# Mutating a minibinder against a phage HNS binding protein

A lone tryptophan lay in the binding site, between a short helix and a loop bearing isoleucine and methionine. The target was the HNS binding protein from Autographiviridae, possibly a single domain of it, and the binder had 83 residues. Every structure was computed, and every binding outcome was inferred from those structures without measurement.

Target sequence: MNDLIKVCTAIHQDPKAFQSDYARKHAYHIAEAASRGLITCITMGLNRGKWFVTQAGLELVKTQQQ

Starting binder: SSQAERDRILVALKVIQIFSRMFELLDKFGDNPPPSVQRAAERLQRAAYSAQLSLAKGELSKEEAKAILEEEFEKFKAEAEAN

The two are predicted to dock like this:
């Protein structure tokens, strides 16, 4: 599983704030995933500014696990 | 090089600053930003990370990346303030 899939999986299991240490440490793969529409932090309420995996991101992770 | 690494760090910090300002503007809408405002936020997000990636690849200068971030933020701000 490549590093992009690892980052999407980690975010799906535990949403991370866009300013978190995790997001800074993995900035390149966050940028790649966000630029492709696989994750978004445009979220509201209690989840404000946390990275979540989009439907497209979930489908990519699912396809790579097969 | 150390210059390229400093540039990447400076632009990454600018992205965090821009997003903090974006969320401050979004807060006035609570859980229900108008669709046009939400689309503008999503455009800003995509443009910011595309610029950061292009800088990391050597395809943009630091100044070009910062200019993209500022331009896209101003588009978002205009949309948020119009609503």
């Amino acid at each position: 599983m490549n590093d992009l899939i690892k980052v999407c999986t980690a975010i799906h299991q535990d949403p991370k704030a866009f300013q978190s240490d995790y997001a800074r440490k993995h900035a390149y793969h966050i940028a790649e995933a966000a630029s492709r529409g696989l994750i978004t932090c445009i979220t509201m309420g209690l989840n404000r500014g946390k990275w979540f995996v989009t439907q497209a991101g979930l489908e990519l992770v699912k396809t790579q696990q097969q | 090089s150390s210059q390229a690494e400093r540039d990447r760090i400076l632009v990454a910090l600018k992205v965090i600053q821009i997003f903090s300002r974006m969320f401050e503007l979004l807060d006035k809408f609570g859980d229900n930003p108008p669709p046009s405002v939400q689309r503008a936020a999503e455009r800003l997000q995509r443009a910011a990370y595309s610029a950061q990636l292009s800088l990391a690849k050597g395809e943009l200068s630091k100044e070009e990346a910062k200019a993209i971030l500022e331009e896209e933020f101003e588009k978002f701000k205009a949309e948020a303030e119009a609503n």

Initially, the binder's first helix met target Phe18, Ile42 and Arg48, while its second ran from Ile42 past Trp51 to Tyr28. Each mutation was made in the best design so far and judged against it.

## 1. Tyrosine 49 to phenylalanine

The predicted call was much worse. On the binder's second helix, tyrosine had packed against target Ile30, Ala31, Ala34 and Trp51. Phenylalanine traded Ile30 for Ser35, while binder Phe23 lost target Ile42 and binder Gln45 lost Trp51. The missing hydroxyl may have helped seat the ring, although no hydrogen bond was evident.

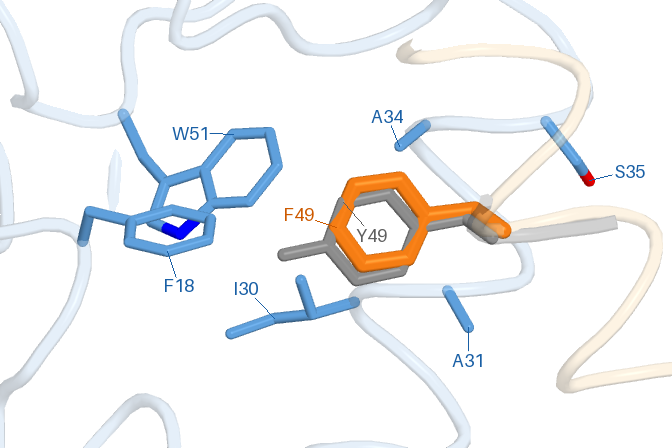
Tyrosine 49 to phenylalanine near target Ile30, Ala31, Ala34 and Trp51, with the old side chain gray, the new one orange and target residues blue. Throughout, dashed lines are the polar contacts of just the one model drawn; only those that persist from model to model count as bonds in the text.

## 2. Glutamine 45 to arginine

The modelled verdict was strongly destabilizing for binding. Glutamine, on the second helix, had hydrogen-bonded to target Thr40 and the Cys41 backbone while packing against Thr40, Ile42 and Trp51. The arginine variant could not be placed reliably, suggesting that a longer, charged side chain did not fit where the neutral amide had.

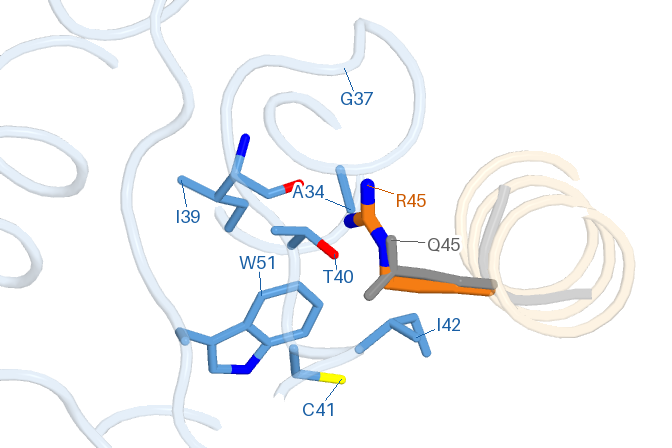
Glutamine 45 to arginine, overlaid on the earlier pose, near target Thr40, Cys41, Ile42 and Trp51.

## 3. Glutamine 38 to methionine

This mutation was predicted to favor binding. Glutamine, early in the second helix, had made no consistent contact, whereas methionine reached target Ile42 and Met44. Binder Phe23 and Leu26 also gained Met44, and this hydrophobic cluster apparently outweighed a lost hydrogen bond from binder Asp31 to the target's Gly45 backbone. Met38 was carried forward.

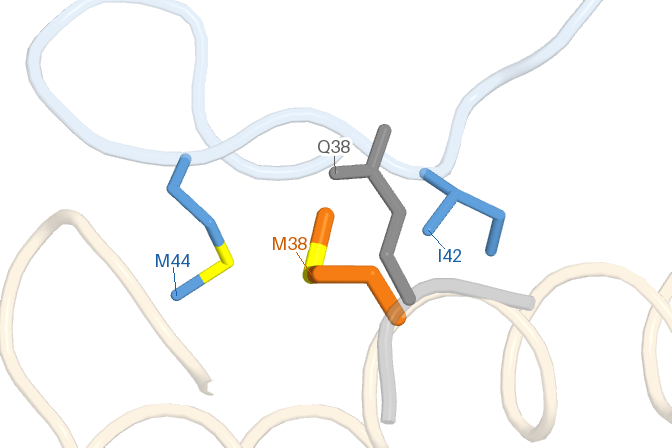
Glutamine 38 to methionine beside target Ile42 and Met44.

## 4. Serine 20 to aspartate

Incorporating aspartate was expected to boost affinity. Serine, on the first helix, had only grazed target Phe18, while aspartate formed a hydrogen bond with target Gln19. Its longer reach or negative charge probably suited this polar spot. Asp20 joined Met38 in the best design so far.

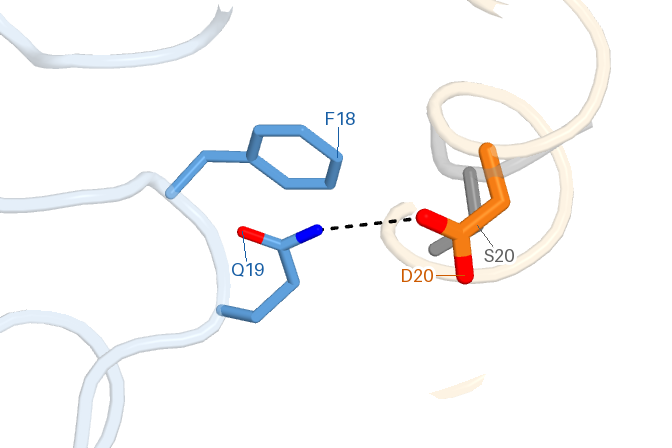
Serine 20 to aspartate beside target Phe18 and Gln19.

## 5. Tyrosine 49 to phenylalanine, with Met38 and Asp20

This sequence bound far more loosely in the prediction. The ring again exchanged target Ile30 for Ser35. Binder Ile16 gained target Gln19, but binder Phe23 lost target Phe18, Ile42 and Met44. Removing one hydroxyl thus seemed to disturb the fit of the other helix too.

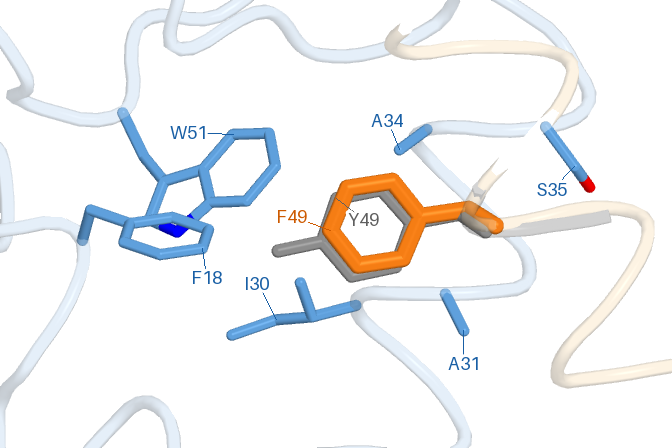
Tyrosine 49 to phenylalanine among target Ile30, Ala31, Ala34, Ser35 and Trp51.

## 6. Aspartate 27 to asparagine

The computed call was worse. A salt bridge from the first helix to target Arg48 became a hydrogen bond, and binder Phe23 and Leu26 lost target Met44. Since the two side chains are similar in shape, the negative charge was probably what mattered.

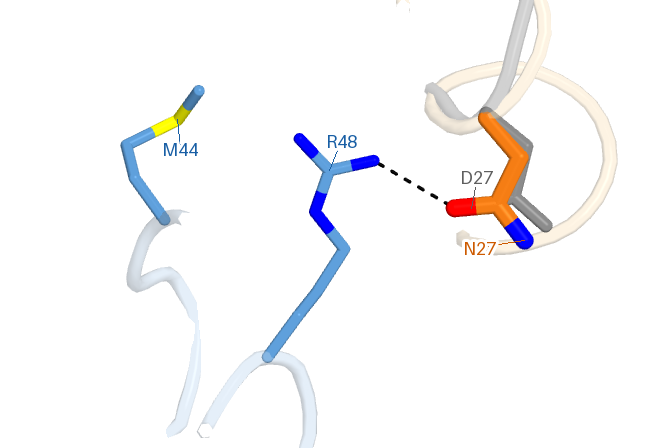
Aspartate 27 to asparagine near target Arg48 and Met44.

## 7. Methionine 38 to phenylalanine

The predicted verdict was destabilizing for binding. Phenylalanine kept methionine's contacts with target Ile42 and Met44 and added Thr43, while the binder's Gly30 backbone gained a hydrogen bond to target Arg48. However, binder Phe23 and Leu26 lost Met44. The rigid ring may have crowded a cluster that flexible methionine could accommodate.

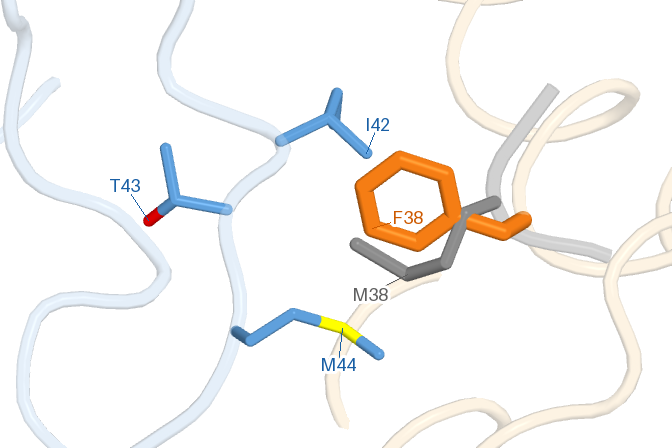
Methionine 38 to phenylalanine against target Ile42, Thr43 and Met44.

## 8. Aspartate 20 to glutamate

This mutation was modelled as neutral for binding, and Asp20 stayed. Glutamate rested against target Phe18 and gave up the hydrogen bond to Gln19. That bond therefore appeared replaceable, and aspartate's advantage over serine may have come from the charge or added reach that both acids offered.

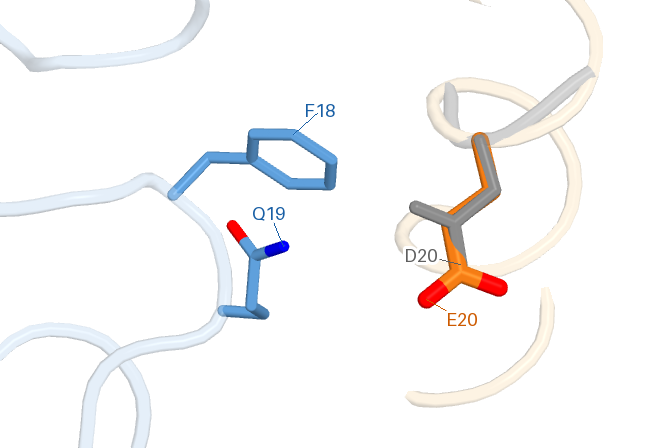
Aspartate 20 to glutamate beside target Phe18 and Gln19.

## 9. Leucine 26 to tyrosine

Incorporating tyrosine was predicted to reduce affinity sharply. Leucine, on the first helix, had packed against target Met44. Tyrosine instead met target Arg48 and hydrogen-bonded to the Thr43 backbone, and binder Phe23 also lost Met44. The ring was probably too bulky for the cluster, despite its new bond.

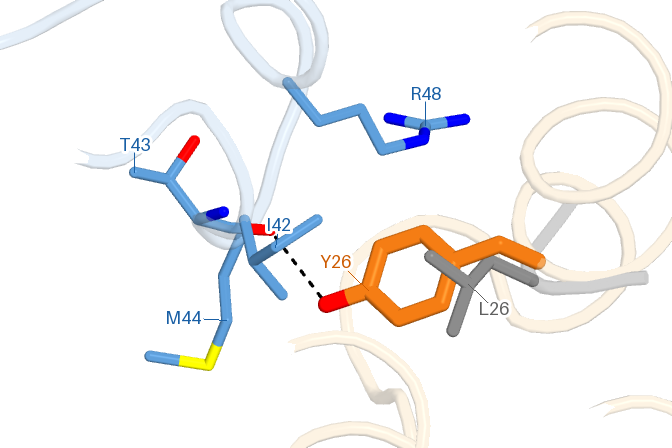
Leucine 26 to tyrosine near target Thr43, Met44 and Arg48.

## 10. Phenylalanine 19 to leucine

The sequence containing leucine was computed to bind more tightly. This first-helix position kept target Phe18 but released Cys41. On the second helix, binder Glu42 gained a hydrogen bond to target Thr40, and binder Gln52 reached target Ala31. The smaller hydrophobic side chain may have let the binder settle closer. Leu19 was carried forward with Asp20 and Met38.

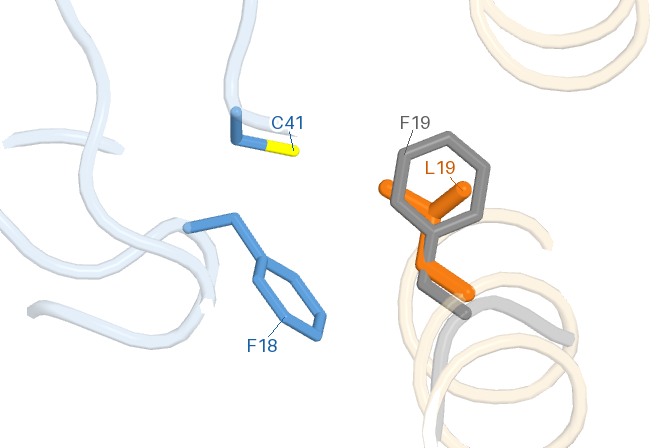
Phenylalanine 19 to leucine beside target Phe18 and Cys41.

## 11. Leucine 19 to arginine

The modelled call was worse. Arginine kept target Phe18 and reached Cys41, while binder Gln45 and Tyr49 picked up packing against target Cys41 and Ser35, respectively. But binder Ile16 and Asp20 lost Phe18, and Asp20 lost its bond to target Gln19. Like phenylalanine, arginine may have been too large, and its charge probably suited the nonpolar surroundings poorly.

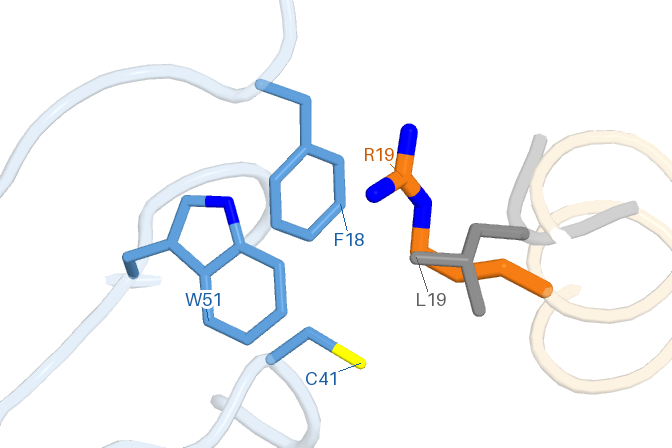
Leucine 19 to arginine near target Phe18, Cys41 and Trp51.

## 12. Isoleucine 16 to glutamate

The computed verdict was neutral for binding, so Ile16 remained. Glutamate kept this first-helix position against target Phe18, added Gln19 and formed a salt bridge with Arg24, while binder Asp20 lost Phe18. The cost of taking the charge partly out of water may have offset the bridge.

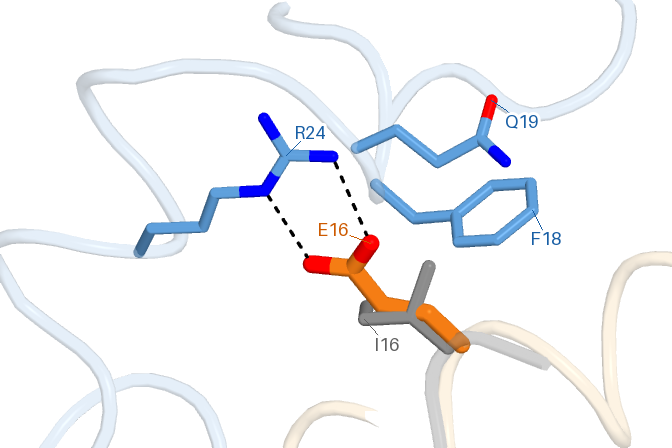
Isoleucine 16 to glutamate near target Phe18, Gln19 and Arg24.

## 13. Leucine 26 to isoleucine

This mutation was neither favorable nor unfavorable for predicted binding, and Leu26 stayed. Isoleucine only brushed target Met44, binder Phe23 lost that residue, and binder Met38 lost target Ile42. The contacts did not explain the unchanged outcome, and they cautioned against blaming earlier setbacks on lost Met44 packing alone.

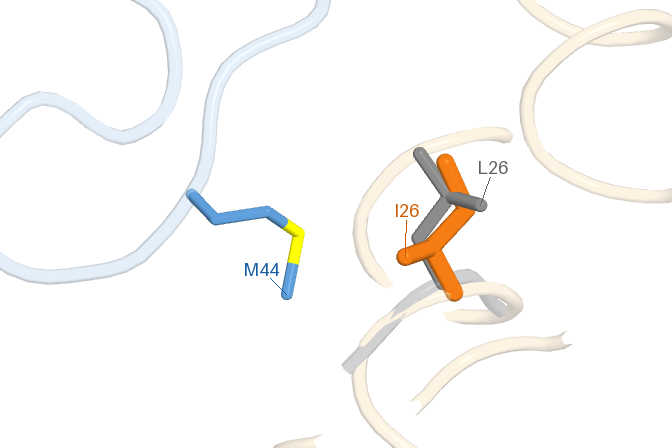
Leucine 26 to isoleucine beside target Met44.

## 14. Tyrosine 49 to lysine

Incorporating lysine was expected to reduce affinity greatly. Tyrosine had lain against target Ile30, Ala31, Ala34 and Trp51, but with lysine no dependable binding arrangement emerged. A slender, charged chain was probably a poor replacement for a broad ring on this nonpolar patch.

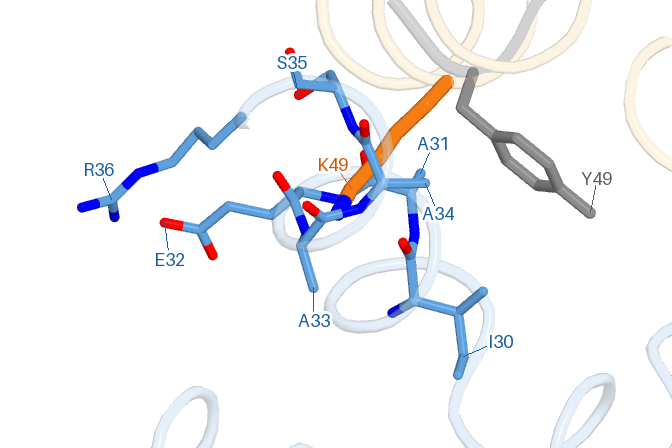
Tyrosine 49 to lysine, overlaid on the earlier pose, near target Ile30, Ala31, Ala34 and Ser35.

## 15. Leucine 53 to tyrosine

The sequence containing tyrosine bound with essentially unchanged predicted tightness, so Leu53 was retained. Leucine, on the second helix, had packed against target Tyr28 and Glu32. Tyrosine kept both, added Ala31 and hydrogen-bonded to Glu32. Competition from water may have left that bond worth little.

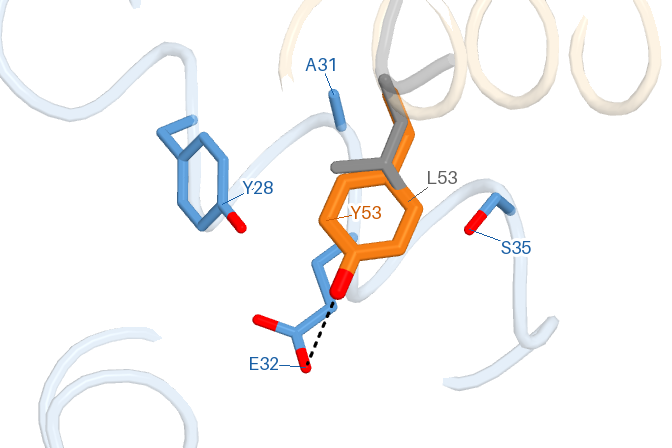
Leucine 53 to tyrosine near target Tyr28, Ala31 and Glu32.

## 16. Glutamine 52 to glutamate

The predicted call was no difference, and Gln52 stayed. Both side chains packed from the second helix against target Ala31. The contact seemed to depend on their shared shape rather than on charge.

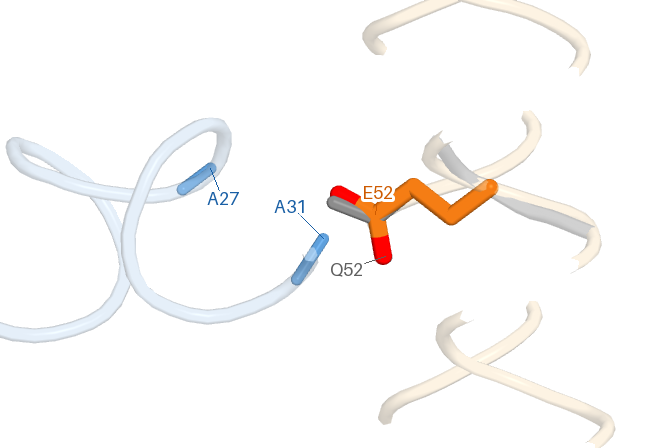
Glutamine 52 to glutamate near target Ala27 and Ala31.

## The final design

Variant 10 was the best overall, carrying phenylalanine 19 to leucine, serine 20 to aspartate and glutamine 38 to methionine. Its predicted binding was far better than that of the starting design, and its interface was modelled with confidence.

Final binder: SSQAERDRILVALKVIQILDRMFELLDKFGDNPPPSVMRAAERLQRAAYSAQLSLAKGELSKEEAKAILEEEFEKFKAEAEAN

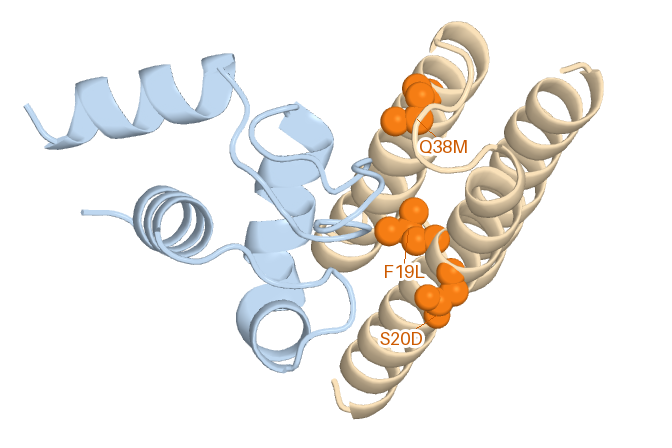
The final complex, with the target pale blue, the binder pale orange and side chains that differ from the start as orange spheres.

## What the predictions favored

The predictions favored two anchors on the binder's second helix: Tyr49, hydroxyl included, against target Ile30, Ala31, Ala34 and Trp51, and Gln45, hydrogen-bonded to target Thr40 and the Cys41 backbone. Phenylalanine or lysine at 49 and arginine at 45 carried large predicted penalties.

Around target Phe18, Ile42 and Met44, they favored nonaromatic hydrophobic side chains on the binder: leucine at 19, leucine or isoleucine at 26, and methionine at 38. Rings at these positions fared worse, as did arginine at 19 and glutamine at 38. Binder Phe23 touched all three target residues but was never varied.

They also favored aspartate over its neutral amide at binder position 27, opposite target Arg48, and either acid at 20, near target Phe18 and Gln19. Binder positions 16, 52 and 53 tolerated the mutations tried, but even a new salt bridge or hydrogen bond there brought no predicted gain.